User: The target is the phospholipid transport system transporter-binding protein from Vogesella.

Target sequence: MSLSRPADGQLALSGILDMDTVAGIQPQLMQAMQGGKLRLDLSAVDKADAAALAMLLGALRQQQQRGGELVLQHLPASLASQAQLYGVAGLLGMPGEQE

Starting nanobody, numbered sequentially: EVQLVESGGGLVQPGGSLRLSCAASGFTFSGNIFIHWVRRAPGKGEELVARILIESGDTYYADSVKGRFTISADISKNTAYLQMNSLRVEDTAVYYCARLGITPESSGYYTLGLHWGQGTLVTVSS

Predicted structure:
Amino acid sequence: MSLSRPADGQLALSGILDMDTVAGIQPQLMQAMQGGKLRLDLSAVDKADAAALAMLLGALRQQQQRGGELVLQHLPASLASQAQLYGVAGLLGMPGEQE
Amino acid sequence: EVQLVESGGGLVQPGGSLRLSCAASGFTFSGNIFIHWVRRAPGKGEELVARILIESGDTYYADSVKGRFTISADISKNTAYLQMNSLRVEDTAVYYCARLGITPESSGYYTLGLHWGQGTLVTVSS
Repeated sequence: MSLSRPADGQLALSGILDMDTVAGIQPQLMQAMQGGKLRLDLSAVDKADAAALAMLLGALRQQQQRGGELVLQHLPASLASQAQLYGVAGLLGMPGEQE
Repeated sequence: EVQLVESGGGLVQPGGSLRLSCAASGFTFSGNIFIHWVRRAPGKGEELVARILIESGDTYYADSVKGRFTISADISKNTAYLQMNSLRVEDTAVYYCARLGITPESSGYYTLGLHWGQGTLVTVSS
């Protein structure tokens, strides 16, 4: 599992993202969230679960807090469905209207 | 380029009303898009006020504003609204609209983005 930077403003994650692996990559991902416009390509992610989604939403929130923008590209449908349920409320850490 | 522009803030007395607008550009109000109103009061963090799912019209309101505020959207104008009635001093805040957009790409994949406007100030004071 790795984070790479194939071009300016573009990041890519690869491998399996789950509860066991996100702790190893999360500091690196958050360090990259320093503002500006970023795109994160997930097409090389083989498997991702709720822990992966929580990390990705945290990255979205940090970009917003820094005056930036983050777009997740190639998000698998299962994670897109979970993100829809959480909404902006989940990003702000508010008690769950959805869970 | 996705942009959200809030307007309609101002100074109002307790018990008064305001209508906030959120004009969107760079995308159309269609599909699986949530529009949220979030506020930040002086010295406080962000609070979700209301949200609407554009596709269905389903809404949610924070307990602190339920029964007083109404979120709506006009798809033809690409604009969301927050009608604020029975305003209280504690409603004083900068109000932001935010979009969590989930857009189909190819079979089984989506693009997800979060965008915020610049905010509009609402001051409720005697």

All structures and outcomes here are predictions, with no binding measurements behind them.

The first variant has glycine in place of Leu100, which rests on target Gly87, and aspartate in place of Thr111, which grazes target Val71 and Leu72. Is it a weaker binder?

Reply: Yes, it is predicted to be far weaker, with no reliable binding orientation. Lost packing or a charge beside nonpolar residues could be responsible. The starting design remains the template.

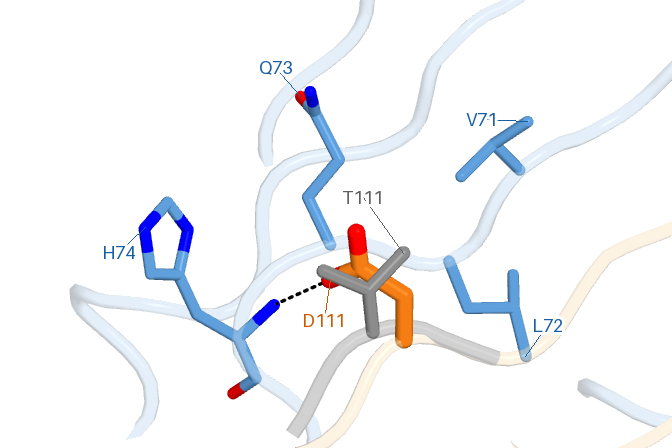
Aspartate (orange) in place of Thr111 (gray), with target Val71 to His74 in blue. Dashes in these pictures mark polar contacts in a single prediction; a bond that most other predictions lack is treated as absent in the text.

User: Ile102 lies against target Gln84, Gly108 hydrogen-bonds to target Ala77's backbone, and Leu114 meets target Leu91. Are glutamate, proline and tryptophan in their respective places favourable?

Reply: No, they are computed to be very unfavourable, leaving the complex uncertain. Proline may distort the CDR3 loop or tryptophan crowd the interface, but no substitution can be singled out.

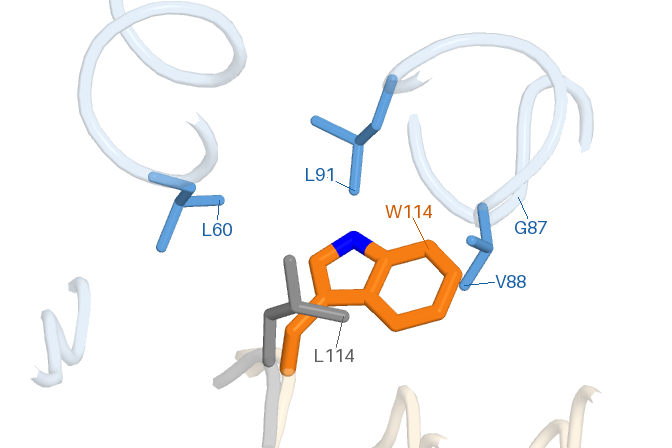
Tryptophan in place of Leu114, overlaid on the template's pose near target Leu60, Val88 and Leu91.

User: Glu105 lies against target His74 and hydrogen-bonds to its backbone and side chain. Does histidine in its place make a stronger partner?

Reply: No, a far weaker one is predicted, without a dependable pose. Histidine probably cannot reproduce the carboxylate's hydrogen bonds.

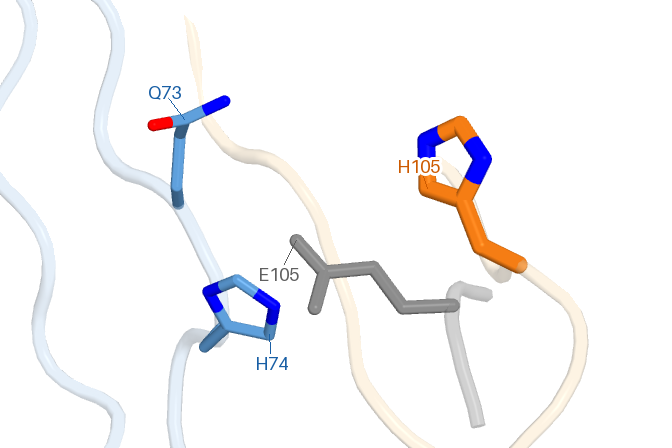
Histidine in place of Glu105, beside target Gln73 and His74.

User: Should aspartate in place of that same Glu105 bind worse than the template?

Reply: No, it is expected to bind about the same, so the template stands. The shorter acid keeps the packing and backbone bond to target His74 but loses the side-chain bond, suggesting that one is dispensable. Binder Arg51 gains contact with target Glu97, while binder His115 leaves target Glu69.

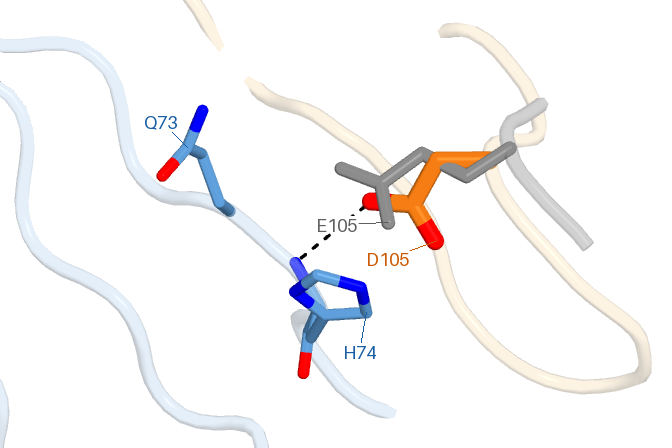
Aspartate in place of Glu105, beside target Gln73 and His74.

User: Tyr110 pairs with the backbone of target His74 and Leu75 and covers target Ala77 and Ala80. Does lysine in its place, with aspartate in place of Glu105, weaken binding?

Reply: Yes, predicted binding is far weaker, with no trustworthy pose. Aspartate alone is tolerated, which implicates lysine, probably a poor substitute for an aromatic ring against nonpolar alanines.

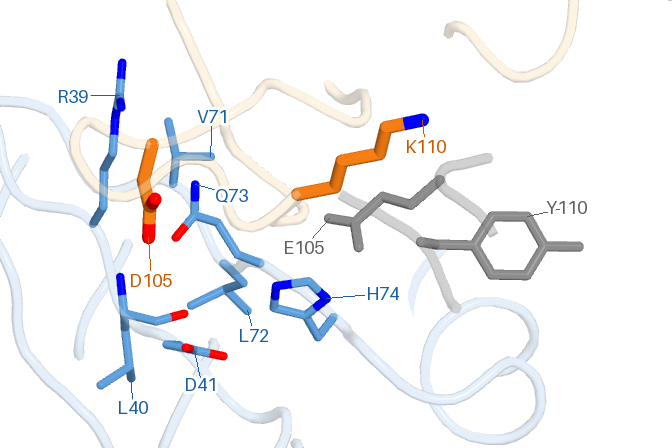
Lysine and aspartate in place of Tyr110 and Glu105, overlaid on the template's pose near target Arg39 to Asp41 and Val71 to His74.

User: Is histidine in place of Phe34, which leans on target Gln84, favourable?

Reply: It is neutral in the predictions and is not kept. Histidine only brushes Gln84, and binder His115 loses target Glu69, so both original contacts seem to contribute little.

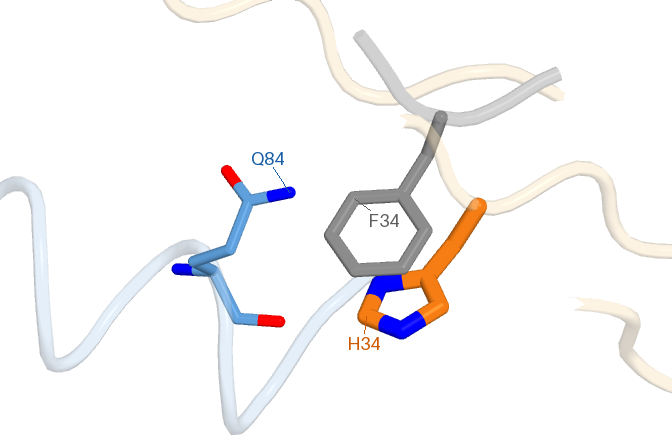
Histidine in place of Phe34, beside target Gln84.

User: Neither Gly101 nor Thr103 steadily touches the target. Do alanine and isoleucine in their respective places make a stronger partner?

Reply: Yes, a stronger one is predicted, and it becomes the template. Neither new residue makes steady contact, though binder Glu46 gains a salt bridge with target Arg61. The pair may stabilise CDR3's shape, but their contacts do not explain the gain.

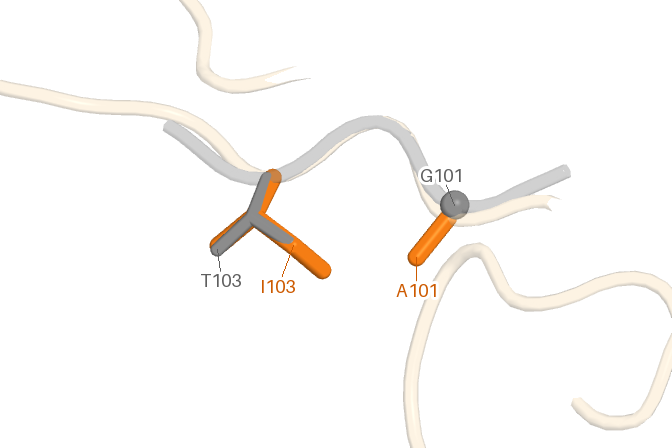
Alanine and isoleucine in place of Gly101 and Thr103, with no target residue close enough to show.

User: Should leucine in place of Phe34, serine in place of Glu105 and tyrosine in place of Leu112 bind worse? On the target, the first position touches Gln84, the second His74, and the third Leu72 and Leu75.

Reply: Yes, far worse binding is expected, and the binder's placement is uncertain. Tyrosine may be too bulky for the leucine patch, and serine too short to reach His74.

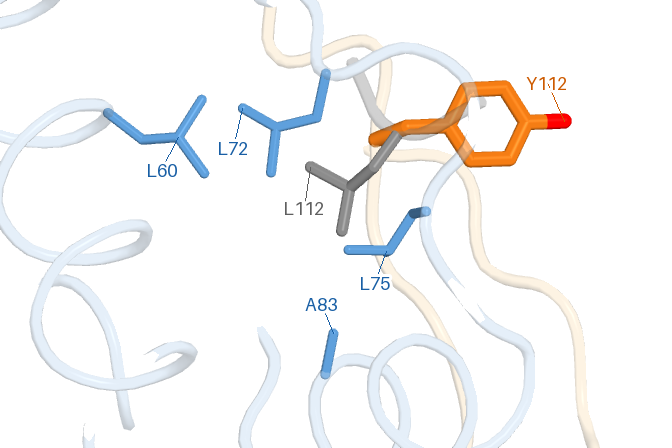
Tyrosine in place of Leu112, overlaid on the template's pose near target Leu60, Leu72, Leu75 and Ala83.

User: Do isoleucine in place of Arg51, leucine in place of Glu105 and aspartate in place of Gly113 weaken binding? Only Glu105 has a steady partner, target His74.

Reply: Yes, modelled binding is far weaker, with no clear pose. Leucine's side chain cannot hydrogen-bond to His74, though the other substitutions may also contribute.

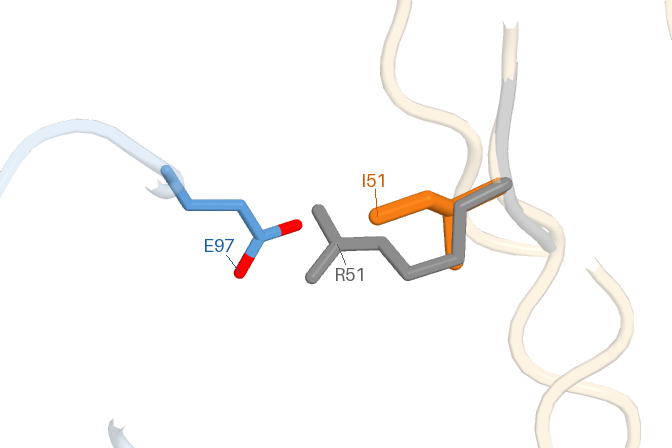
Isoleucine in place of Arg51, overlaid on the template's pose near target Glu97.

User: Are tryptophan in place of Phe34, arginine in place of Glu55 and glycine in place of Leu100 favourable? Phe34 meets target Gln84, Leu100 meets target Gly87, and Glu55 has no steady partner.

Reply: No, they are predicted to be unfavourable. The binder shifts, putting Trp34 against target Gly87 and Val88, while Arg55 and Gly100 make no lasting contact. It gains packing at target Gln64 but loses contacts with target Ala80 and Leu60, along with the Arg61 salt bridge. Tryptophan may be moving into space that Leu100 vacates.

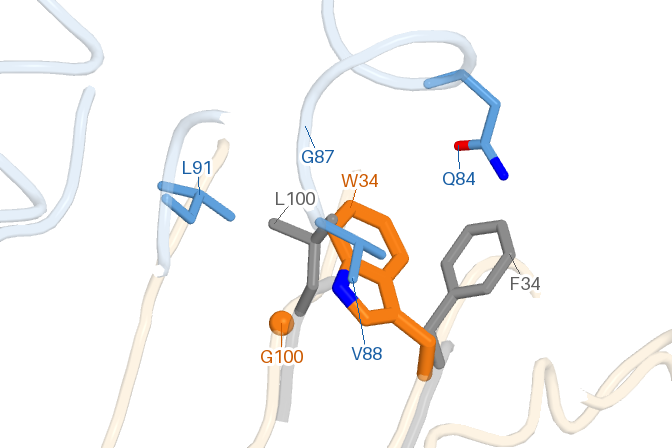
Tryptophan and glycine in place of Phe34 and Leu100, with target Gln84, Gly87, Val88 and Leu91.

User: Does tryptophan in place of Phe34 make a stronger partner alongside asparagine in place of Leu53 and threonine in place of Asp58, two residues without steady contacts?

Reply: Yes, a stronger one is computed, and it becomes the template. With Leu100 present, Trp34 stays against target Gln84 and hydrogen-bonds to it, which phenylalanine's ring cannot do. Asn53 skims Gln84, and Thr58 makes no steady contact. Binder Arg51 now bonds to Gln84's backbone, while binder Trp116 loses its packing against target Gln64. The added hydrogen bonds plausibly explain the gain, though no substitution is isolated.

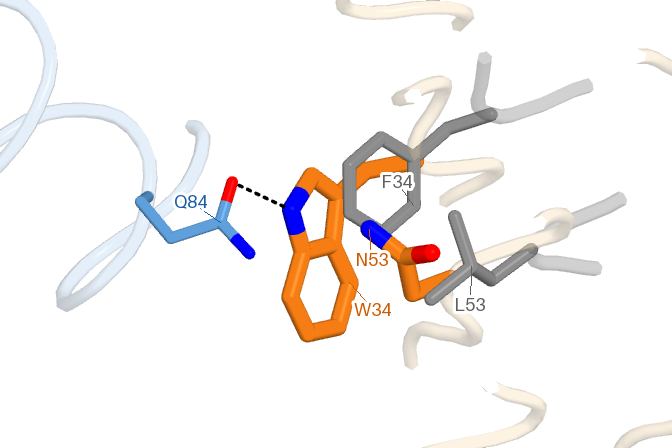
Tryptophan and asparagine in place of Phe34 and Leu53, beside target Gln84.

User: Tyr109 covers target His74 to Pro76, and Leu112 sits against target Leu72 and Leu75. Should lysine and aspartate in their respective places bind worse?

Reply: Yes, far worse in the predictions, with no convincing complex. Charged groups probably cost too much to strip of water on this largely nonpolar surface.

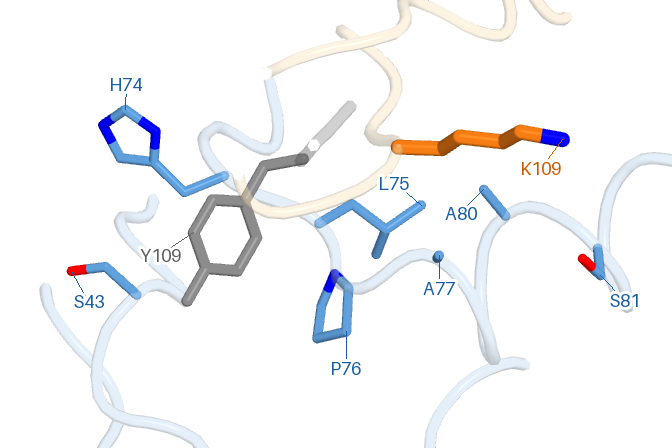
Lysine in place of Tyr109, overlaid on the template's pose near target His74 to Ala77.

User: Do phenylalanine in place of Trp34, leucine in place of Asn53 and glycine in place of Ala101 weaken binding? The first two positions touch target Gln84, and the third has no steady contact.

Reply: Yes, computed binding is far weaker. Phe34 still meets Gln84, but the hydrogen bonds to it from binder positions 34 and 51 vanish, and Leu53 and Gly101 lack steady contacts. Binder Trp116 regains target Gln64, apparently too little to offset those losses and a possibly looser loop.

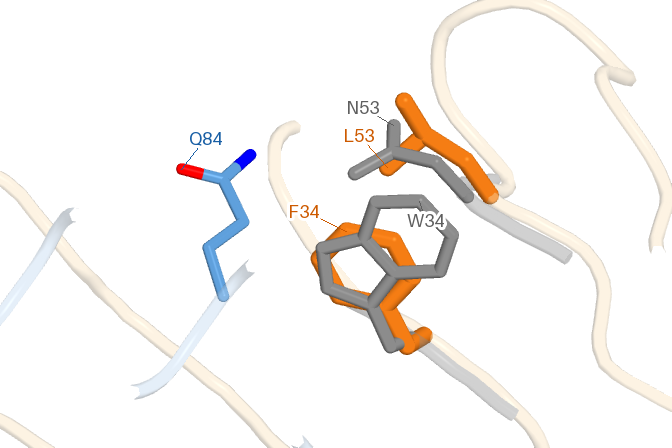
Phenylalanine and leucine in place of Trp34 and Asn53, beside target Gln84.

User: Is serine in place of Gly113, which has no steady contact, favourable?

Reply: Yes, it is predicted to be favourable and joins the template. Serine only grazes target Leu60, which hardly explains the gain; it may restrain the loop more than glycine does.

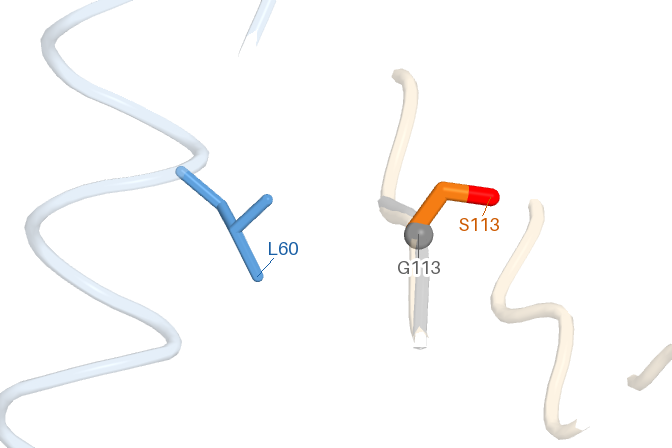
Serine in place of Gly113, beside target Leu60.

User: Does tryptophan in place of Gly108, now just brushing target Ala77, make a stronger partner?

Reply: No, a weaker one is expected. Trp108 forms a backbone hydrogen bond with Ala77, but binder Glu105 loses its bond to target His74's side chain. The large ring adds no packing, and the loop may need glycine's flexibility here.

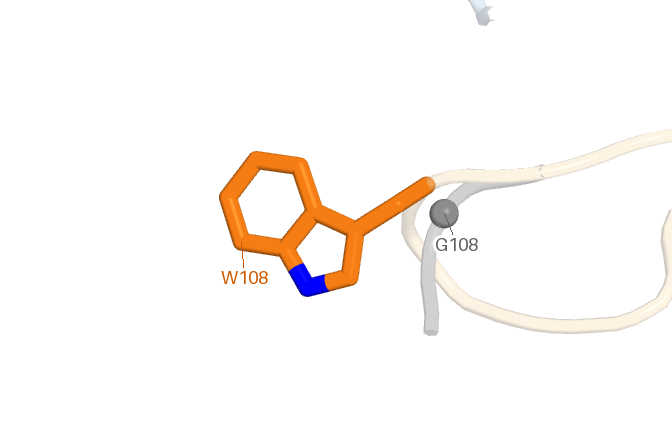
Tryptophan in place of Gly108, with no target residue close enough to show.

User: Should leucine in place of Glu105 on its own bind worse? The glutamate bonds to both backbone and side chain of target His74.

Reply: Yes, it is predicted to bind worse than the template. Leucine still rests on His74 but forms neither bond, suggesting that packing alone is insufficient.

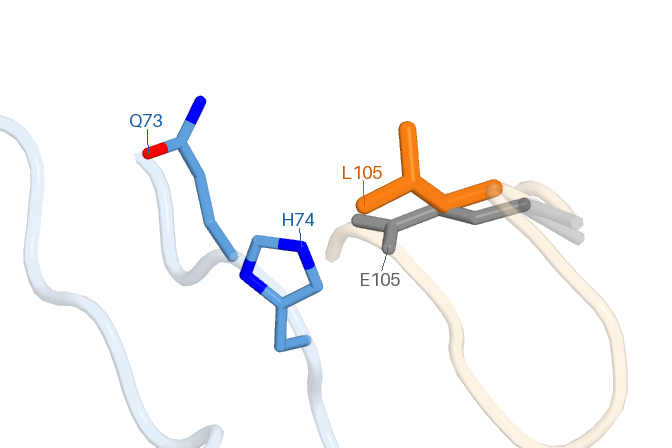
Leucine in place of Glu105, beside target Gln73 and His74.

User: Asn32 hydrogen-bonds to target Gln84, Gly108 skims target Ala77, and Leu114 nestles against target Leu57, Leu60 and Val88. Do leucine, tyrosine and isoleucine in their respective places weaken binding?

Reply: Yes, modelled binding is far weaker. Leu32 only grazes Gln84, Tyr108 brushes target Leu75 to Ala77, and Ile114 loses Leu57. Binder Trp34 and Glu105 each lose a hydrogen bond too. These combined losses probably outweigh the extra packing gained by binder Trp116.

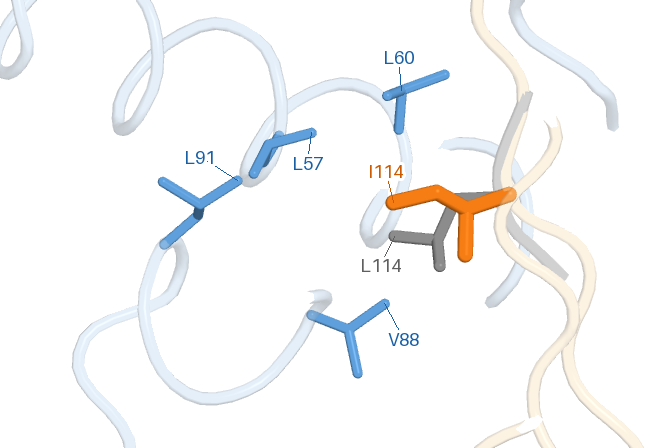
Isoleucine in place of Leu114, among target Leu57, Leu60, Val88 and Leu91.

User: Which design is best overall, and what does this target want?

Reply: The template carrying Trp34, Asn53, Thr58, Ala101, Ile103 and Ser113 is predicted to bind far better than the start, with a confidently modelled interface.

Its sequence: EVQLVESGGGLVQPGGSLRLSCAASGFTFSGNIWIHWVRRAPGKGEELVARINIESGTTYYADSVKGRFTISADISKNTAYLQMNSLRVEDTAVYYCARLAIIPESSGYYTLSLHWGQGTLVTVSS

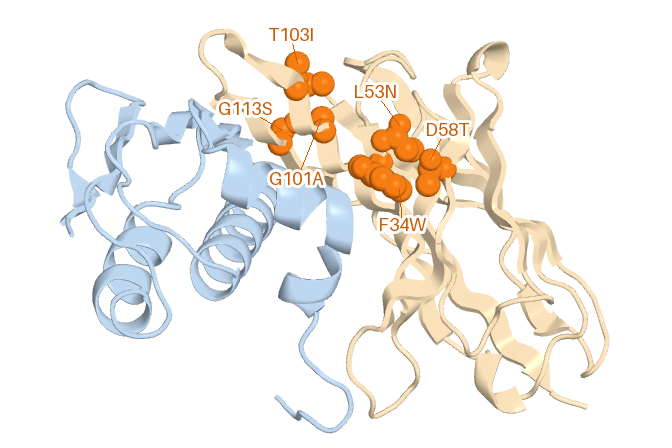
The final complex, with the target pale blue, the binder pale orange and the substituted side chains as orange spheres.

The predictions favour a CDR3 that pairs its backbone with target Leu72, His74 and Leu75 and covers the surrounding nonpolar surface. That means aromatic side chains at binder positions 109 and 110 and aliphatic ones at 100, 102, 112 and 114, although this evidence comes from combined substitutions.

They also favour an acid at binder position 105 facing target His74, and hydrogen-bonding groups around target Gln84, supplied by Asn32, Trp34 and Arg51. Positions with little direct contact matter too: serine at 113 helps, as do alanine at 101 and isoleucine at 103 together.

They argue against charges at the binder's nonpolar contacts, bulk in place of Gly108, glycine in place of Leu100, and losing the acid at 105.